Q: The target is a DUF928 domain-containing protein from Nostocales, possibly a single domain of it: MRSRLQKIQFTLAISWTFFNFQTLAAPPPLQKVGQAGNSFFVAPPPPPDIGEPGQRSQAGSRGCGTDMSKPVTLVSSKQLTALVPIYSGSQLVFGTTIAERPRFFFYVPYSSASTYGEFVLEEAQNQTIYKTLLTETPGVVNISLPSKAAPLEIGKQYRWYFNIYCKKDNQIIGNVEGYVKREQLNSNLKTQLEKATLSQRVTLYRTNGIWYEALNTASELRRTNSQDKSWAGLLQAVGLNDLVNEPKVDCCALENQ

The starting design is a 63-residue minibinder: MIKFTMPEKKMLKAMQRHLGYAGEDYIEALKNGTEEERKEAFKLFSNAAKNLIEFLEEKEAEA

In silico complex, binder last:
Amino acid sequence: MRSRLQKIQFTLAISWTFFNFQTLAAPPPLQKVGQAGNSFFVAPPPPPDIGEPGQRSQAGSRGCGTDMSKPVTLVSSKQLTALVPIYSGSQLVFGTTIAERPRFFFYVPYSSASTYGEFVLEEAQNQTIYKTLLTETPGVVNISLPSKAAPLEIGKQYRWYFNIYCKKDNQIIGNVEGYVKREQLNSNLKTQLEKATLSQRVTLYRTNGIWYEALNTASELRRTNSQDKSWAGLLQAVGLNDLVNEPKVDCCALENQ
Amino acid sequence: MIKFTMPEKKMLKAMQRHLGYAGEDYIEALKNGTEEERKEAFKLFSNAAKNLIEFLEEKEAEA
């Protein structure tokens, strides 16, 4: 075993490197190489200045407590996943919204009895941290910014992080991350949406590449029409077929900071 | 030299962010907190540091 001093030196060196890795990375040169959707969800080209790949799904598994070598597969074989498009060539995890407070959807494979969540929203170097108790997981949770939090600003892009921690010892066991950009709702689309049924709104959102409102509207349609296929179609379009039938749970409120 | 996969780099960055938050909360508790708030903030900061060290130890043992 290396000495504790050597491990501290590695920790500091790695931390400094990662903290200082806010340098401008070139945009991915082949933004069209990886598609984030299909003919059902018409994904927009990614913004040119997103700096680094996201993580849509947690790779591997970590457990709570002293059984860290045992995977958390006994609760679910599926991994922590953000329900957001990923651009396969660049690994950018990215979607757009027209809302001040879009709903973020996550599949959480961990028991709510032993874990809690953290949502982080970041612009430049300013981070806002929100905690949430998980309830009724495993399942698909949804979160949105509380009413007292500053809304997303039109034309701005934000990094988001969603982390899962063990209640017992506050160890992090899951992490997903990506970007969101709030786009302006132009007058032509606004007029069409004002006249649209819920089903028509999903079509308008998905064909215009507005991910968060497409998915949220599809979530609402599924509640009132069990035969609606928009939820399944959207998840299939972004390569999340295996999550289509996971239960949507009544969770979660973010704590105000 | 320890090599990280992309998912491991993302987990490491998540641990670093958590350590940063906990450190800032501890500094705030030192300035304006009660004794109980200081103790709790130090415990959370210490746990964040321990988590990071253990992650690196696990990775080193795999090397």

Where do they meet?

A: Every structure and binding effect described here is predicted, with no measurement behind it. The binder's first helix lies across target strands carrying I129, Y161, Y165 and E177, and reaches the loop around G54. Its second helix meets the target's loop residues N170, Q171 and R62.

Q: What does M6F+H18F+E57S do to the binder?

A: It is predicted to impair binding. On the first helix, H18 hydrogen-bonds to and rests against target Y165, while M6 grazes target Q55. E57, on the second, has no regular partner. The variant has no reliable placement. Phenylalanine cannot keep H18's hydrogen bond, a plausible cause, but the mutations are not separated.

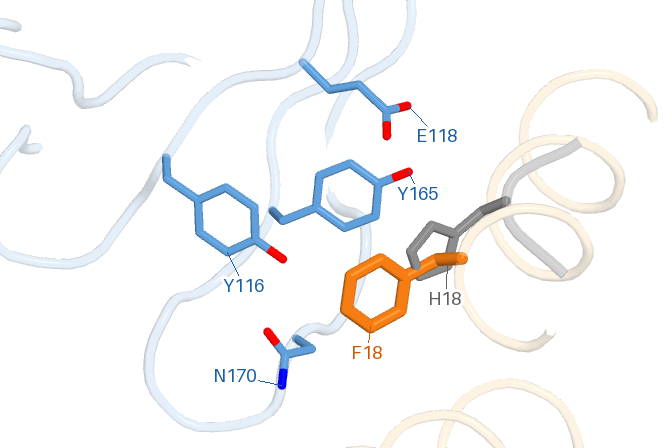
H18F is shown with the old side chain gray, the new one orange, and target Y116, E118, Y165 and N170 blue. Only one of the repeated predictions is pictured each time, with dashes for its possible hydrogen bonds; the text goes by what most predictions agree on, which may be fewer bonds.

Q: And E24D?

A: The ranking is about unchanged. Neither acid makes a lasting target contact from this first-helix position, so shortening the side chain probably matters little. E24 stays.

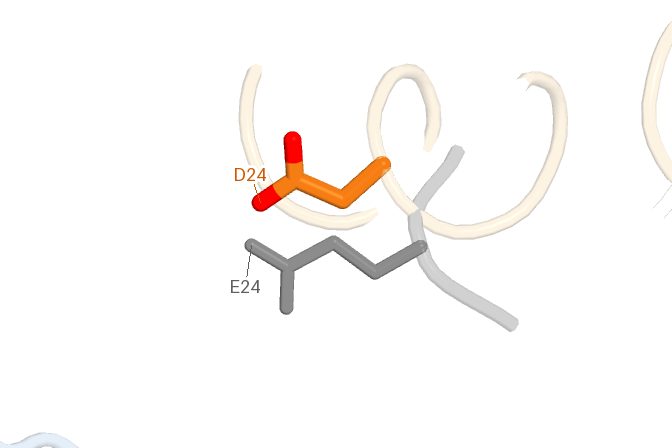
E24D is shown, with no target residue near enough to draw.

Q: What about N51T, on the second helix?

A: It ranks lower than the start. N51 hydrogen-bonds to the target's N170 backbone and to Q171, against which it also packs. With threonine, the binding mode becomes uncertain. Its shorter, branched side chain may be unable to reach the loop as the amide does.

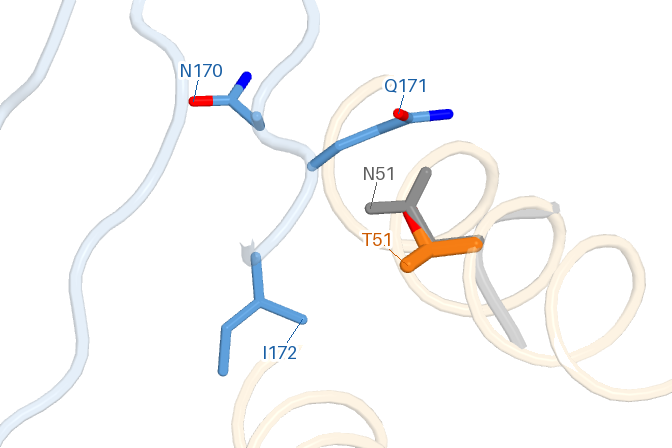
N51T is overlaid on the earlier pose, beside target N170, Q171 and I172.

Q: How does Q16I fare?

A: The predicted effect is negative. Q16, on the first helix, has no consistent target contact, and the variant cannot be placed confidently, so contacts do not explain this.

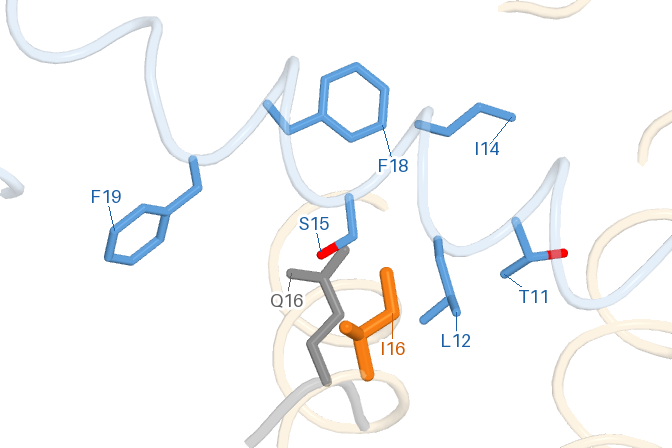
Q16I appears with target residues including I14, S15, F18 and F19.

Q: And Q16V, at the same position?

A: That is also a predicted loss, again with uncertain placement. Valine and isoleucine both branch next to the backbone and suit helices less well than glutamine, which could account for both results.

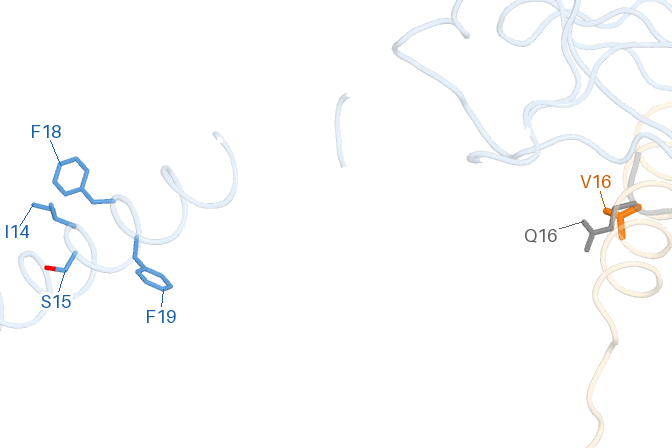
Q16V appears with target I14, S15, F18 and F19.

Q: What happens with P7E+M11I?

A: The pair ranks lower. Early in the first helix, P7 sits against target A59, and M11 against target I172 and G174. No dependable pose emerges afterward. A charge beside alanine, or a branched side chain replacing flexible methionine, might spoil that fit.

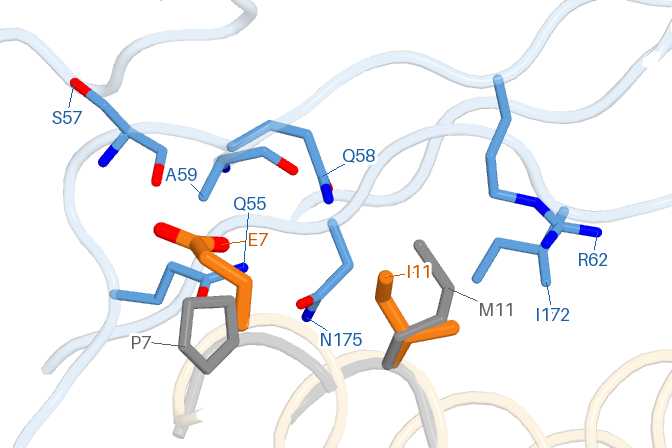
P7E+M11I is overlaid on the earlier pose, near target Q55, A59, R62 and I172.

Q: And K13R+H18P?

A: This step is predicted to impair binding. K13 has no stable partner, but proline removes the side chain that hydrogen-bonds to target Y165 and probably distorts the first helix. Where the variant sits is unclear, and neither mutation is tested alone.

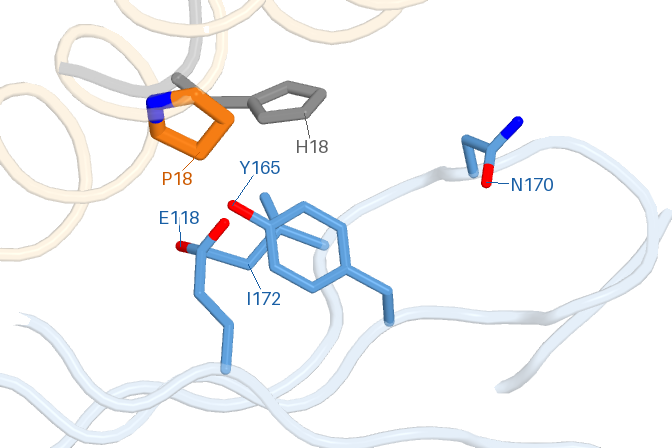
H18P is overlaid on the earlier pose, with target E118, Y165, N170 and I172.

Q: What does M15K do?

A: It is predicted to improve binding and becomes the best design so far. M15, on the first helix, packs against target I172, whereas lysine only brushes Q171 and I172. The binder also loses salt bridges from K10 to target E52 and from R17 to target E177, plus A14's packing against target N175. Lysine may suit a partly exposed position, but the contacts do not explain the gain.

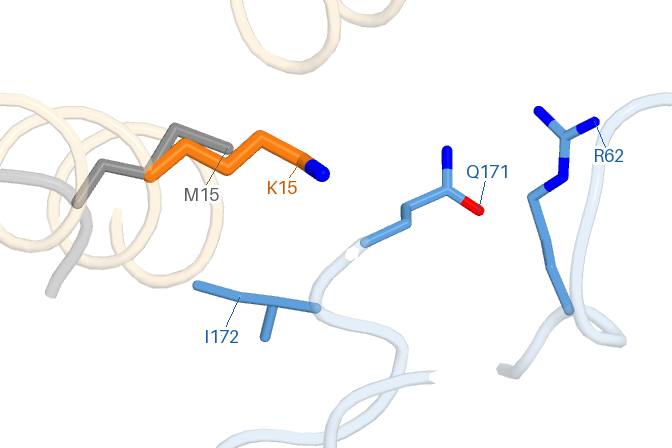
M15K is shown beside target R62, Q171 and I172.

Q: With K15 carried forward, what about H18Y+D25Y?

A: The predicted loss is large. H18 still hydrogen-bonds to target Y165 beforehand, while D25, farther along the helix, has no persistent contact. The variant lacks a trustworthy pose. Tyrosine may be too bulky at position 18, though D25Y could contribute.

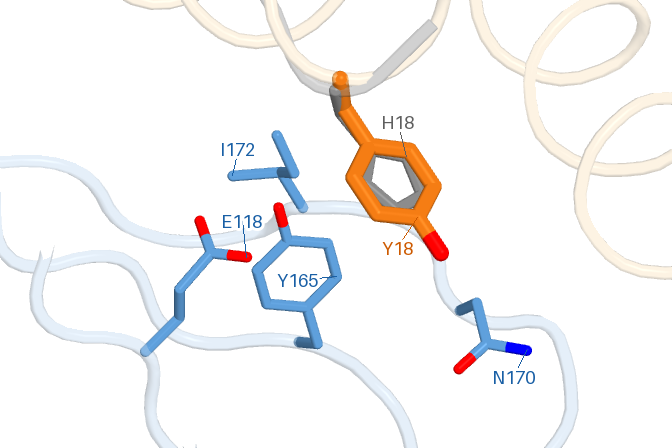
H18Y is overlaid on the earlier pose, near target E118, Y165, N170 and I172.

Q: And H18T alone?

A: It ranks lower than the M15K design. Threonine keeps both the hydrogen bond and the packing with target Y165. Elsewhere, binder L44 gains contact with target N170, but M11 leaves target I172 and N51 loses its bond to the target's N170 backbone. That altered hold on the loop may be the cost.

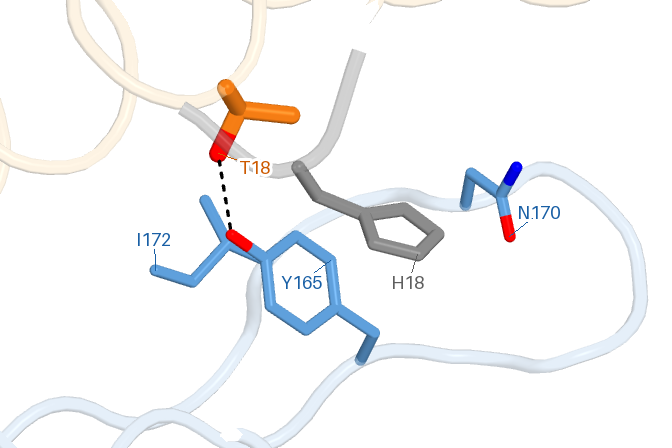
H18T is shown with target Y165, N170 and I172.

Q: How about A22F?

A: The predicted effect is strongly negative. A22, on the first helix, makes no sustained target contact, and the phenylalanine variant cannot be positioned reliably. Perhaps this arrangement leaves no room for a large ring.

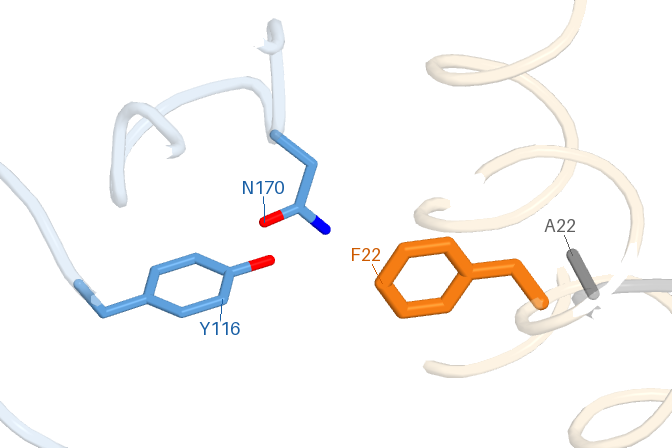
A22F is shown near target Y116 and N170.

Q: What comes of M11N+K15N+H18L?

A: It ranks far lower. In the best design so far, M11 lies against target I172 and N175, K15 skims target Q171 and I172, and H18 bonds to target Y165. The new contacts are uncertain. Asparagine offers less nonpolar surface than methionine, and leucine's side chain cannot hydrogen-bond, so several causes are possible.

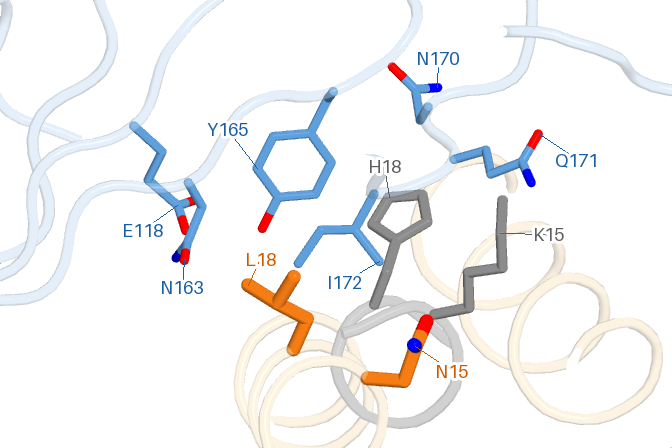
H18L and K15N appear with target residues including Y165, N170, Q171 and I172.

Q: And P7A+K10F+H18T?

A: This is a predicted gain, and all three mutations join K15 in the best design so far. A7 only grazes target Q55 and A59. F10 keeps lysine's packing against target G54, Q55 and E177. It gives up the E177 salt bridge and the P53 backbone hydrogen bond, but also removes a positive charge near target R159. T18 maintains the contacts with target Y165.

The binder shifts, restoring A14 against target N175 and R17's salt bridge to target E177, while M11, L44 and N51 gain and lose the same contacts as with H18T alone. Since H18T alone ranks lower, the benefit presumably depends on P7A, K10F or both, perhaps through reduced repulsion.

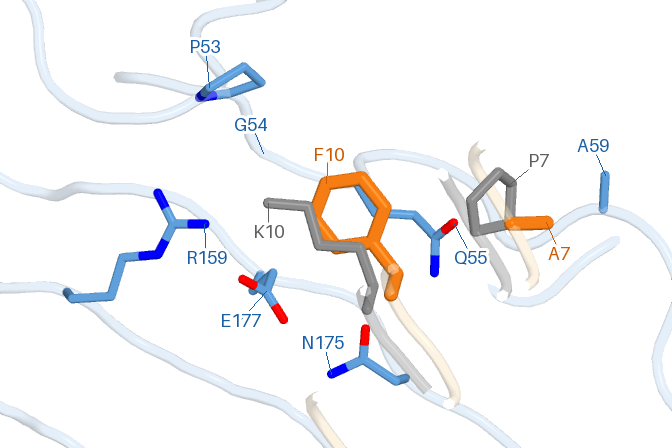
K10F and P7A appear with target residues including G54, Q55, A59, R159 and E177.

Q: From there, what does A22F+L44R do?

A: It ranks higher, and both mutations are kept. The pose shifts again, and F22 packs against target Y165, a contact alanine lacks. On the second helix, R44 lies against target N170 as leucine does, despite the like charge of target K131 nearby. A22F alone is a large predicted loss in the earlier design, so the ring seems to depend on its surroundings. The smaller T18 might make room, or R44 might favor the new pose.

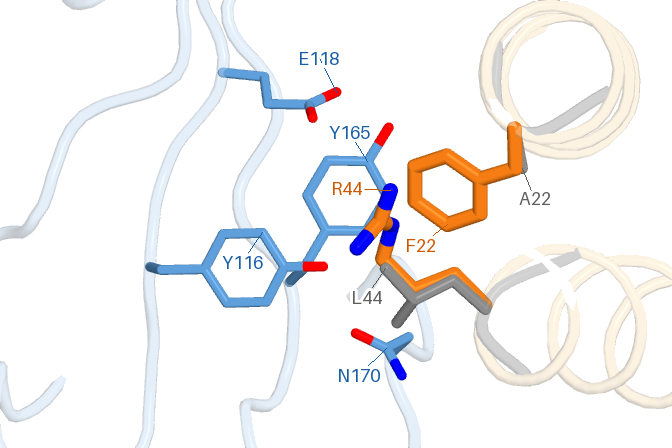
A22F+L44R is shown with the old binder overlaid on the new pose, beside target Y116, E118, Y165 and N170.

Q: What about F10K+K13R+T18L?

A: It is predicted to impair binding greatly. Beforehand, F10 rests on target G54, Q55 and E177, K13 lightly touches target F19, and T18 hydrogen-bonds to target Y165. No convincing placement remains. Leucine forfeits that bond and lysine may restore repulsion with target R159, but their shares cannot be separated from K13R's.

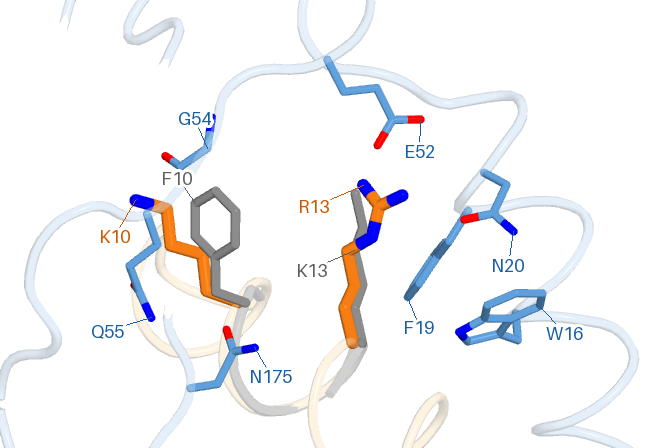
F10K and K13R are overlaid on the earlier pose, near target W16, F19, E52, G54 and Q55.

Q: Which design is best overall?

A: The one carrying P7A+K10F+M15K+H18T+A22F+L44R, which ranks far higher than the start and has a confidently predicted interface: MIKFTMAEKFMLKAKQRTLGYFGEDYIEALKNGTEEERKEAFKRFSNAAKNLIEFLEEKEAEA

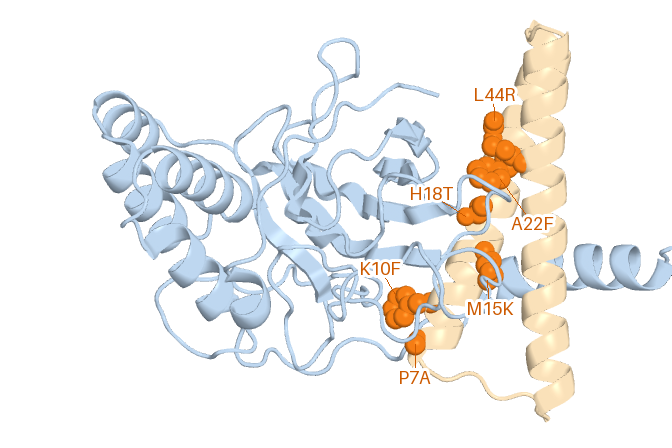
The final complex shows the target in pale blue, the binder in pale orange, and side chains differing from the start as orange spheres.

Q: So what does this target want from a binder?

A: The predictions favor a first helix that combines aromatic packing with polar anchors. F10 covers target G54, Q55 and E177, Y21 lies on target V120, Q127 and I129, and F22 meets target Y165. Small A14 fits against target N175, R17 pairs with target E177, and E24 hydrogen-bonds to target Q127. Binder L12 and Q16 rest on the target's helical F19 and W16, respectively. Position 18 appears to need a compact hydrogen-bonding partner for target Y165, and lysine is preferred to methionine at 15.

On the second helix, the favored design uses polar side chains: R44, N47 and N51 meet target N170, D169 and Q171, respectively, and E58 pairs with target R62.

The predictions disfavor isoleucine or valine at 16 and threonine at 51. Every combination with phenylalanine, tyrosine, leucine or proline at 18 also ranks lower. T18 and F22 are favored only alongside other mutations, so neither should be expected to help alone.